# Antibody Fv variants against a bacterial ArsR family regulator

The target is a bacterial DNA-binding transcriptional regulator of the ArsR family.

Target sequence: MVNNEHTNELDQIFHALADPTRRKMIRMMADKERTVSELAEPFDMSLAAISKHIKVLEQAHLLNRKVQGRTHICHLDGQALSKATSWLRVYEQFWNKRFDLLETELIKAKKEEH

Starting Fv, numbered sequentially along each chain: VH: QVQLQESGPGLVKPSETLSLTCTVSGFSVSDYDWHWVRQAPGKGLEWLGVIAHDGNLDYNTPFTSRLTISVDTSKNQFSLKLSSVTAADTAVYYCARDGGYGFDHWGQGTLVTVSS VL: EIVLTQSPDFQSVTPKEKVTITCRASQSVRNEFHWYQQKPDQSPKLLIKHASTLHSGIPSRFSGSGSGTDFTLTINSLEAEDAATYYCQQQMSDPLTFGQGTKLEIK

Modelled complex:
Amino acid sequence: MVNNEHTNELDQIFHALADPTRRKMIRMMADKERTVSELAEPFDMSLAAISKHIKVLEQAHLLNRKVQGRTHICHLDGQALSKATSWLRVYEQFWNKRFDLLETELIKAKKEEH
Amino acid sequence: QVQLQESGPGLVKPSETLSLTCTVSGFSVSDYDWHWVRQAPGKGLEWLGVIAHDGNLDYNTPFTSRLTISVDTSKNQFSLKLSSVTAADTAVYYCARDGGYGFDHWGQGTLVTVSS
Amino acid sequence: EIVLTQSPDFQSVTPKEKVTITCRASQSVRNEFHWYQQKPDQSPKLLIKHASTLHSGIPSRFSGSGSGTDFTLTINSLEAEDAATYYCQQQMSDPLTFGQGTKLEIK
């Protein structure tokens, strides 16, 4: 049960990140909160399509919104991004390990030179 | 090419119902928010209401008891009904598309005169 | 209801001059604020969205500025075709409201 919920959450996060429109929306929210209209403005797509992208981000807990009158104000939730980053750190450790092995071989090669 | 075209009777008797239809081409009516705006002769713009792409409705406060906005997805149209009209409802009526960043497409407008 | 008050109501201007139209909101609308141009016997036309972003196809002589409650439309080097009525609009809160309009005429 716990593993299924964690896997589903991570799948939602990476699904949300696997789209250039949604990645740009995340970037737009990085420095301050944005209204739905601000998030829609740079894209040449329908409002329904914008709303679907925002729902995907919201379902992945990457975006939170509050309603103020007619306006939906969106902000980035850093905890969901941190979960994706944590998963990717396993990969970083893998590459760091291989880079350290290569560095060791290069040091060996230098010592064997004249 | 995007086109919005208002249609309906140009003359309506007092106390009757004003009924207009906006026909949309180039886009699905399901994809955007759609507004009605009117302009009395020689006057400014007055927002009447909106039907959102998710089906939600909002009406300007003075019209909440008289105004109905609806959508017909099979005909790609949305409509306005304003009941119990008076001479004060004489205006050019516009339909408009909202992409979330202002009203970027407008119909030509249709004059509706309320007179006996 | 958010009231938008434009100034001036009317202005007669010589071509090539700079024109400034202001709009004040009765409460903050953030940048949910747009400008429209309406030529005689025509539908309104979106000019500037989100206070300062030029809509597609609008000449660069038009610009907008402001946020919150005070907004300005500027036309640098006015052309004859700019004779029109200009409306500000807020989209922050229901009901959506327009300013009363600024009529711009060419001398």
């Amino acid at each position: 049960m716990v593993n299924n919920e964690h896997t589903n959450e991570l799948d939602q996060i990476f699904h949300a990140l696997a789209d250039p429109t949604r990645r740009k929306m995340i970037r737009m929210m990085a420095d301050k909160e944005r209204t739905v209209s601000e998030l829609a403005e740079p894209f040449d797509m329908s409002l329904a399509a914008i709303s679907k992208h925002i729902k995907v981000l919201e379902q992945a807990h990457l975006l939170n919104r509050k309603v103020q009158g007619r306006t939906h104000i969106c902000h980035l939730d850093g905890q969901a991004l941190s979960k994706a980053t944590s998963w990717l750190r396993v990969y970083e450790q893998f590459w760091n390990k291989r880079f350290d092995l290569l560095e060791t071989e290069l040091i060996k090669a230098k010592k064997e030179e004249h | 090419q995007v086109q919005l075209q208002e249609s309906g009777p140009g003359l309506v008797k007092p106390s009757e119902t004003l009924s207009l239809t906006c026909t949309v081409s180039g886009f699905s009516v399901s994809d955007y928010d759609w507004h009605w705006v009117r302009q009395a002769p020689g006057k400014g713009l007055e927002w009447l209401g909106v039907i959102a792409h998710d089906g939600n409705l909002d009406y300007n406060t003075p019209f909440t008891s008289r105004l109905t906005i609806s959508v017909d997805t099979s005909k790609n149209q949305f409509s306005l009904k304003l009941s119990s009209v008076t001479a004060a409802d004489t205006a050019v009526y516009y339909c408009a598309r909202d992409g979330g960043y202002g009203f970027d497409h407008w119909g030509q407008g249709t004059l509706v005169t309320v007179s006996s | 209801e958010i009231v938008l008050t434009q100034s001036p109501d009317f202005q007669s201007v010589t071509p090539k001059e700079k024109v400034t139209i202001t709009c004040r909101a009765s409460q903050s609308v953030r940048n949910e604020f747009h400008w429209y141009q309406q030529k005689p016997d025509q539908s309104p036309k979106l000019l500037i969205k989100h206070a300062s972003t030029l809509h597609s196809g609008i000449p660069s002589r038009f610009s907008g500025s402001g946020s919150g409650t005070d907004f300005t439309l500027t036309i640098n080097s006015l052309e004859a075709e700019d004779a029109a009525t200009y409306y500000c609009q807020q989209q922050m809160s229901d009901p959506l409201t327009f300013g009363q309009g600024t009529k711009l005429e060419i001398k």

All structures and binding effects are computed rather than measured, and may be mistaken.

1. VH D33G is predicted to diminish binding sharply. In the starting Fv, which remains the parent, VH D33 rests against target L47. Glycine may remove that support or loosen the loop, but the mutant cannot be placed reliably on the target, so the cause is uncertain.

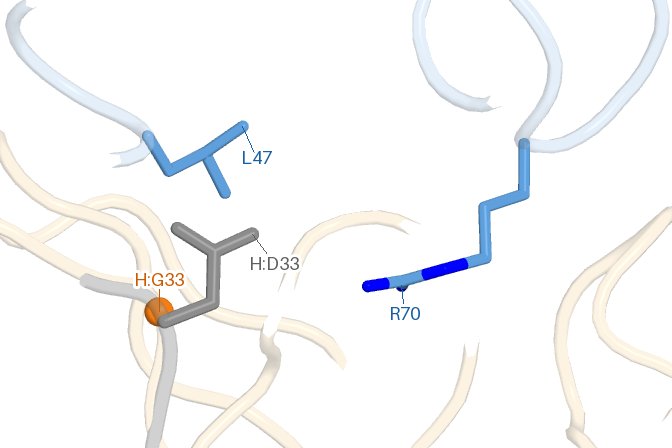
VH D33G laid onto the parent's pose near target L47 and R70, with the old side chain gray, the new one orange and target residues blue. In every panel, a dashed line is a polar contact in that particular model; the description keeps to bonds found in a majority of the models.

2. VL M92F leaves predicted affinity about the same and is not retained. Both side chains lie against target Q68 and T71. The mutant adds backbone-to-backbone hydrogen bonds with target R70 and T71, without evident benefit.

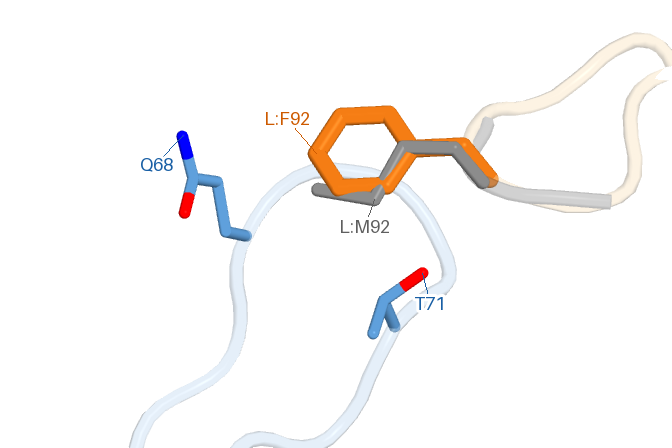
VL M92F beside target Q68 and T71.

3. With VL M92L/S93D, predicted binding is essentially unchanged. Leucine keeps contact with target T71 but not Q68, while aspartate meets target G69 and hydrogen-bonds to the R70 backbone. VL L96 loses its contact with target R70, so gains and losses may cancel. The parent stays.

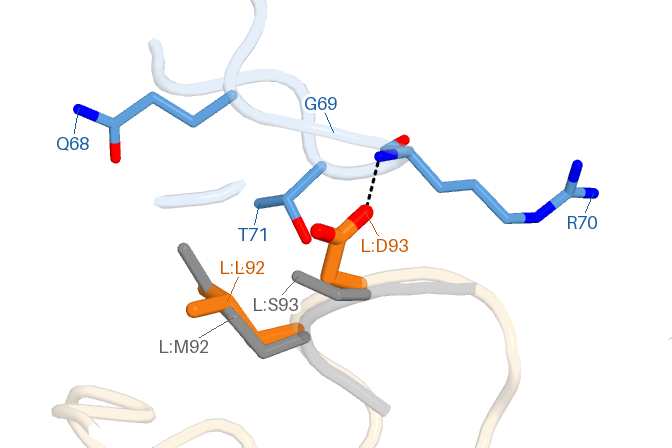
VL M92L/S93D with target Q68, G69, R70 and T71.

4. VH H53Q/VL D94Y has little effect on predicted affinity and is set aside. Glutamine preserves the hydrogen bond to target S51 and the packing against L47 and A48. Tyrosine replaces the salt bridge to target R70 with a hydrogen bond, and the backbones of VL Q91 and M92 gain bonds to that arginine, perhaps compensating.

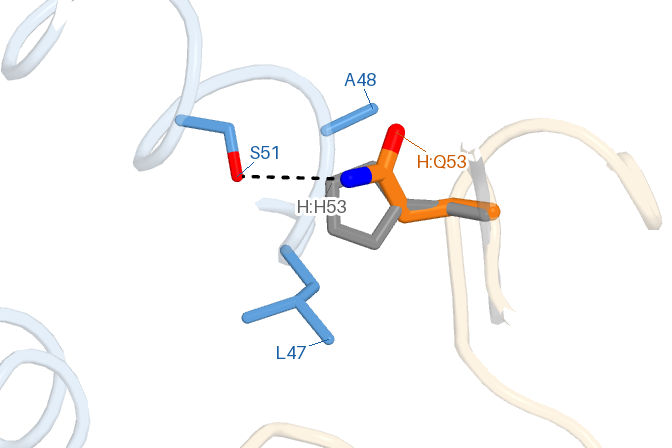
VH H53Q near target L47, A48 and S51.

5. For VH G100L, predicted binding is comparable to the parent's. Glycine only grazes target S37 and L47, whereas leucine sits against both and against V36. This added packing alone appears insufficient, and the parent is unchanged.

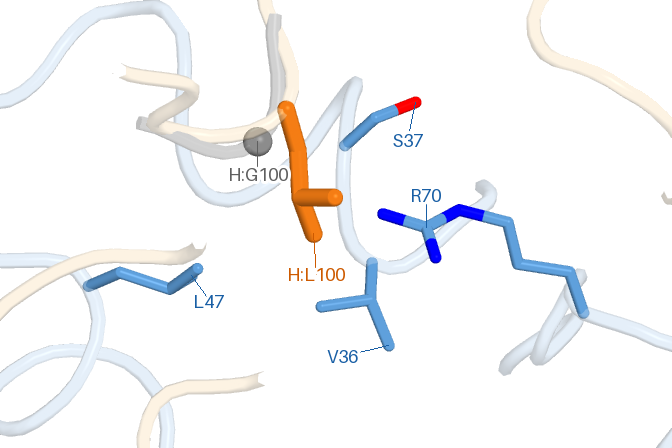
VH G100L with target V36, S37, L47 and R70.

6. VH G100L/Y101R is predicted to boost binding and becomes the parent. Leucine packs as before, and its backbone now hydrogen-bonds to target S37. Where tyrosine has no lasting contact, arginine lies along target A40 and E41 and bonds to the backbone of A40, F43 and M45, although VL L96 loses touch with target R70. Comparison with mutant 5 credits the arginine, at least alongside leucine, probably because its guanidinium group suits exposed carbonyls at a helix end.

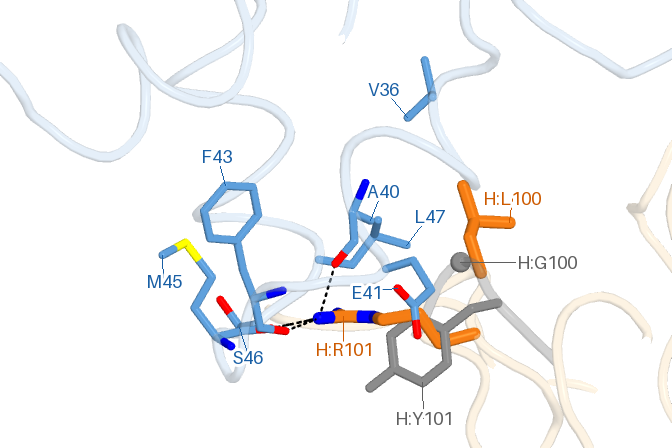
VH G100L/Y101R among target V36, A40, E41, F43, M45 and L47.

7. Predicted affinity holds steady with VL M92Y/S93Y, which is not carried forward. VL Y92 keeps methionine's contacts and adds hydrogen bonds to target Q68 and the R70 backbone, while VL Y93 reaches target G69. Both positions seem tolerant of varied side chains.

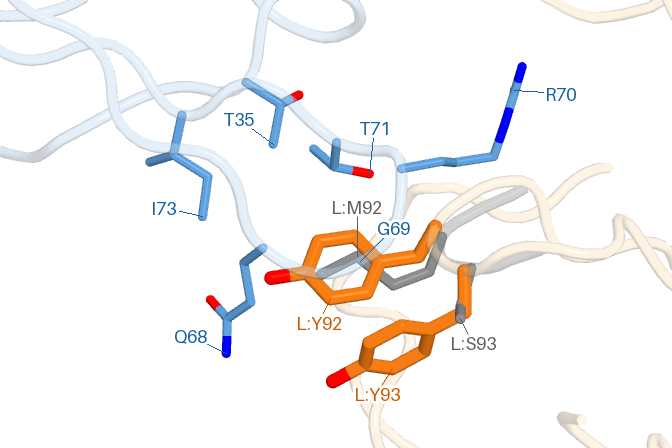
VL M92Y/S93Y near target Q68, G69, R70 and T71.

8. VH G99A gives lower predicted affinity and is dropped. Glycine lies at the fringe of target A40 and L47, and alanine gains no firm contact. The neighbouring VH L100 loses its backbone hydrogen bond to target S37, suggesting that even a methyl group disturbs the loop.

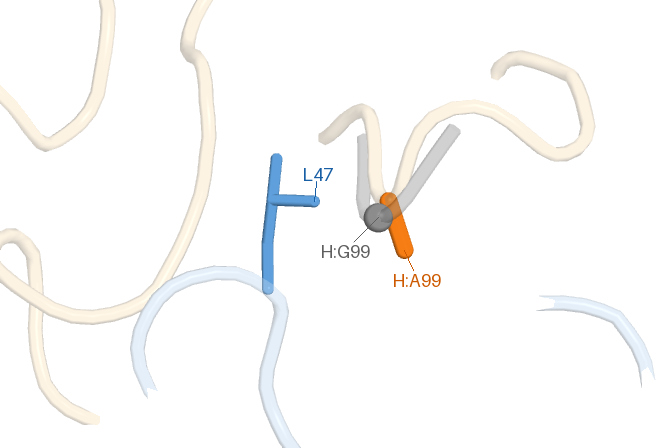
VH G99A beside target L47.

9. With VH G99L, predicted binding is weaker, so glycine stays. Leucine only brushes target L47. VH L100 again loses its bond to target S37, and VH R101 loses packing with target A40 and its bond to M45. New contacts from VL H50 to target E41 and VL L96 to target R70 apparently cannot compensate. The loop may need glycine's small size or backbone freedom.

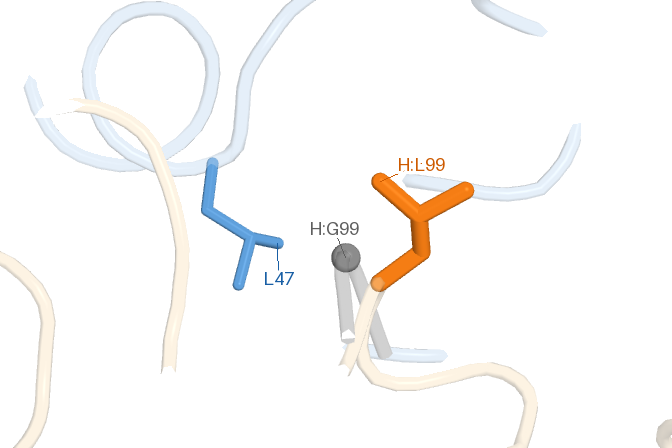
VH G99L beside target L47.

10. VH D58W yields higher predicted affinity and joins the parent. The aspartate, salt-bridged to target R70 in the starting Fv, hardly reaches it by this stage. Tryptophan packs against that arginine, as VH V50 now also does. A broad aromatic ring plausibly suits the flat, charged guanidinium group better than a poorly placed carboxylate.

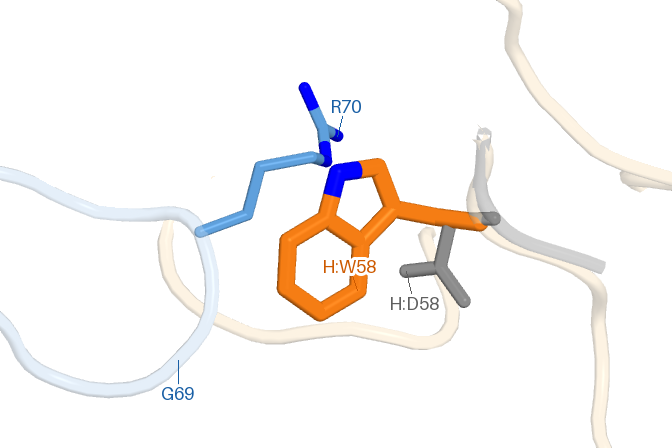
VH D58W with target G69 and R70.

11. VH L100G/VL R30S is predicted to diminish binding and is discarded. Glycine keeps the backbone bond to target S37 but gives up packing against V36, S37 and L47. Serine forfeits arginine's salt bridges to target E33 and E38 and its bond to the E33 backbone. Hydrogen bonds from VL H50 to the target S37 backbone and VL T53 to target E41 also disappear. Either mutation, or both, could be responsible.

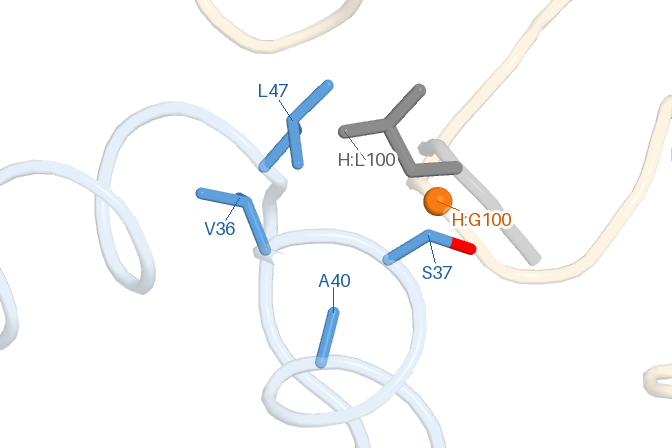
VH L100G near target V36, S37, A40 and L47.

12. VL N31I makes no appreciable difference to predicted binding, and the parent stands. Asparagine and isoleucine both rest on target E38, so this contact does not seem to require a polar side chain.

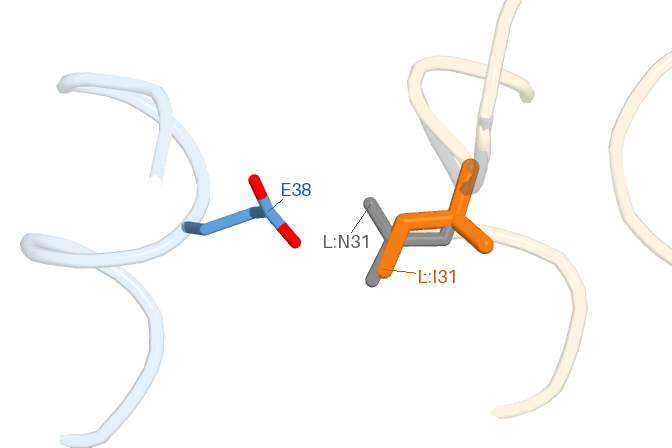
VL N31I beside target E38.

13. For VH Y32W/R101Y, predicted affinity is lower, and neither mutation is kept. Tryptophan extends packing from target S46 to M45 and L47. VH Y101 touches only target E41, lacking arginine's bonds to the F43 and M45 backbone, and VH L100, VL H50 and VL T53 lose hydrogen bonds too. Mutant 6 points to arginine's removal as the likelier cause, though this pair does not isolate it.

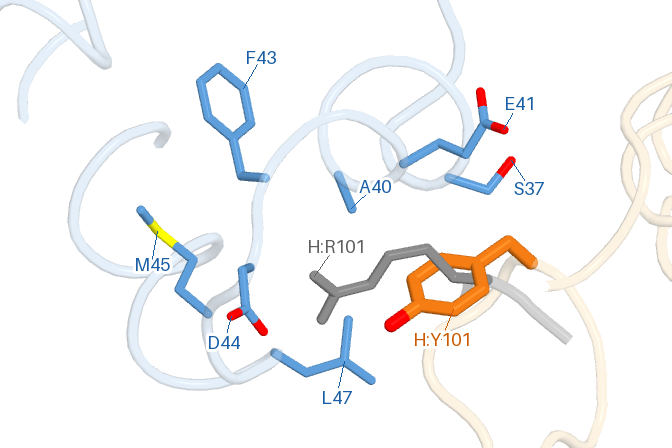
VH R101Y among target A40, E41, F43 and M45.

14. VL D94R makes predicted binding much weaker and is rejected. The salt bridge to target R70 gives way to two positive charges side by side, and other losses include the contact between VH V50 and target R70. Since tyrosine is tolerated here in mutant 4, repulsion probably matters more than the missing salt bridge.

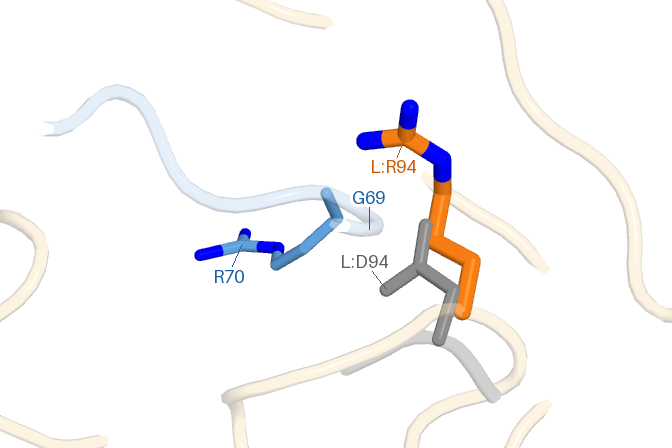
VL D94R with target G69 and R70.

15. With VL Q91N, predicted binding is stronger, and the mutation is retained. Glutamine merely skims target T71, whereas asparagine hydrogen-bonds to target R70, perhaps because the shorter side chain positions its amide better. VH R101 also regains its bond to the target A40 backbone, while VL H50 loses one to the target S37 backbone.

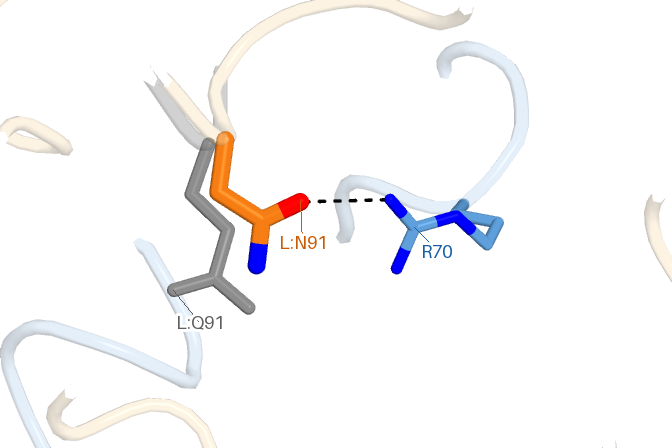
VL Q91N beside target R70.

The best design overall is mutant 15, which carries VH D58W/G100L/Y101R and VL Q91N. Its predicted affinity is far higher than that of the starting Fv, and its interface is modelled with confidence.

Final sequence: VH: QVQLQESGPGLVKPSETLSLTCTVSGFSVSDYDWHWVRQAPGKGLEWLGVIAHDGNLWYNTPFTSRLTISVDTSKNQFSLKLSSVTAADTAVYYCARDGLRGFDHWGQGTLVTVSS VL: EIVLTQSPDFQSVTPKEKVTITCRASQSVRNEFHWYQQKPDQSPKLLIKHASTLHSGIPSRFSGSGSGTDFTLTINSLEAEDAATYYCQQNMSDPLTFGQGTKLEIK

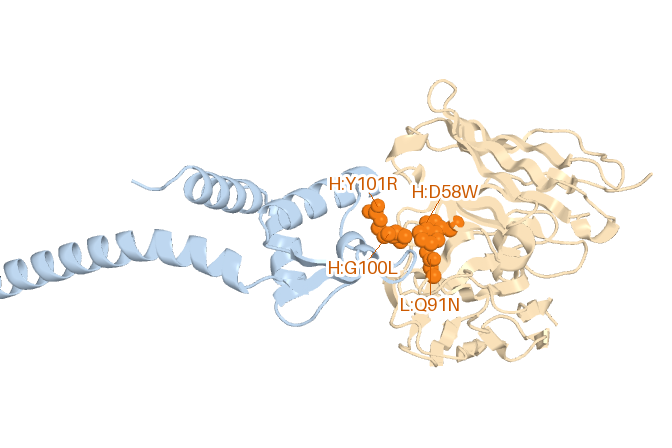
The final complex, with the target pale blue, the Fv pale orange and side chains that differ from the start as orange spheres.

The predictions favor a binder that surrounds target R70 with an aromatic ring at VH 58, a short amide at VL 91 and a compatible partner such as aspartate at VL 94. They also favor arginine at VH 101, donating hydrogen bonds to the target backbone at A40, F43 and M45, and aspartate over glycine at VH 33, against target L47. Leucine at VH 100, covering target V36 and L47, and arginine at VL 30, near target E38, appear worth keeping, although their separate contributions are unresolved. The substitutions tried at VL 31, 92 and 93 make little predicted difference. The changes to avoid are a positive charge at VL 94, removal of the VH 33 side chain and added bulk at VH G99.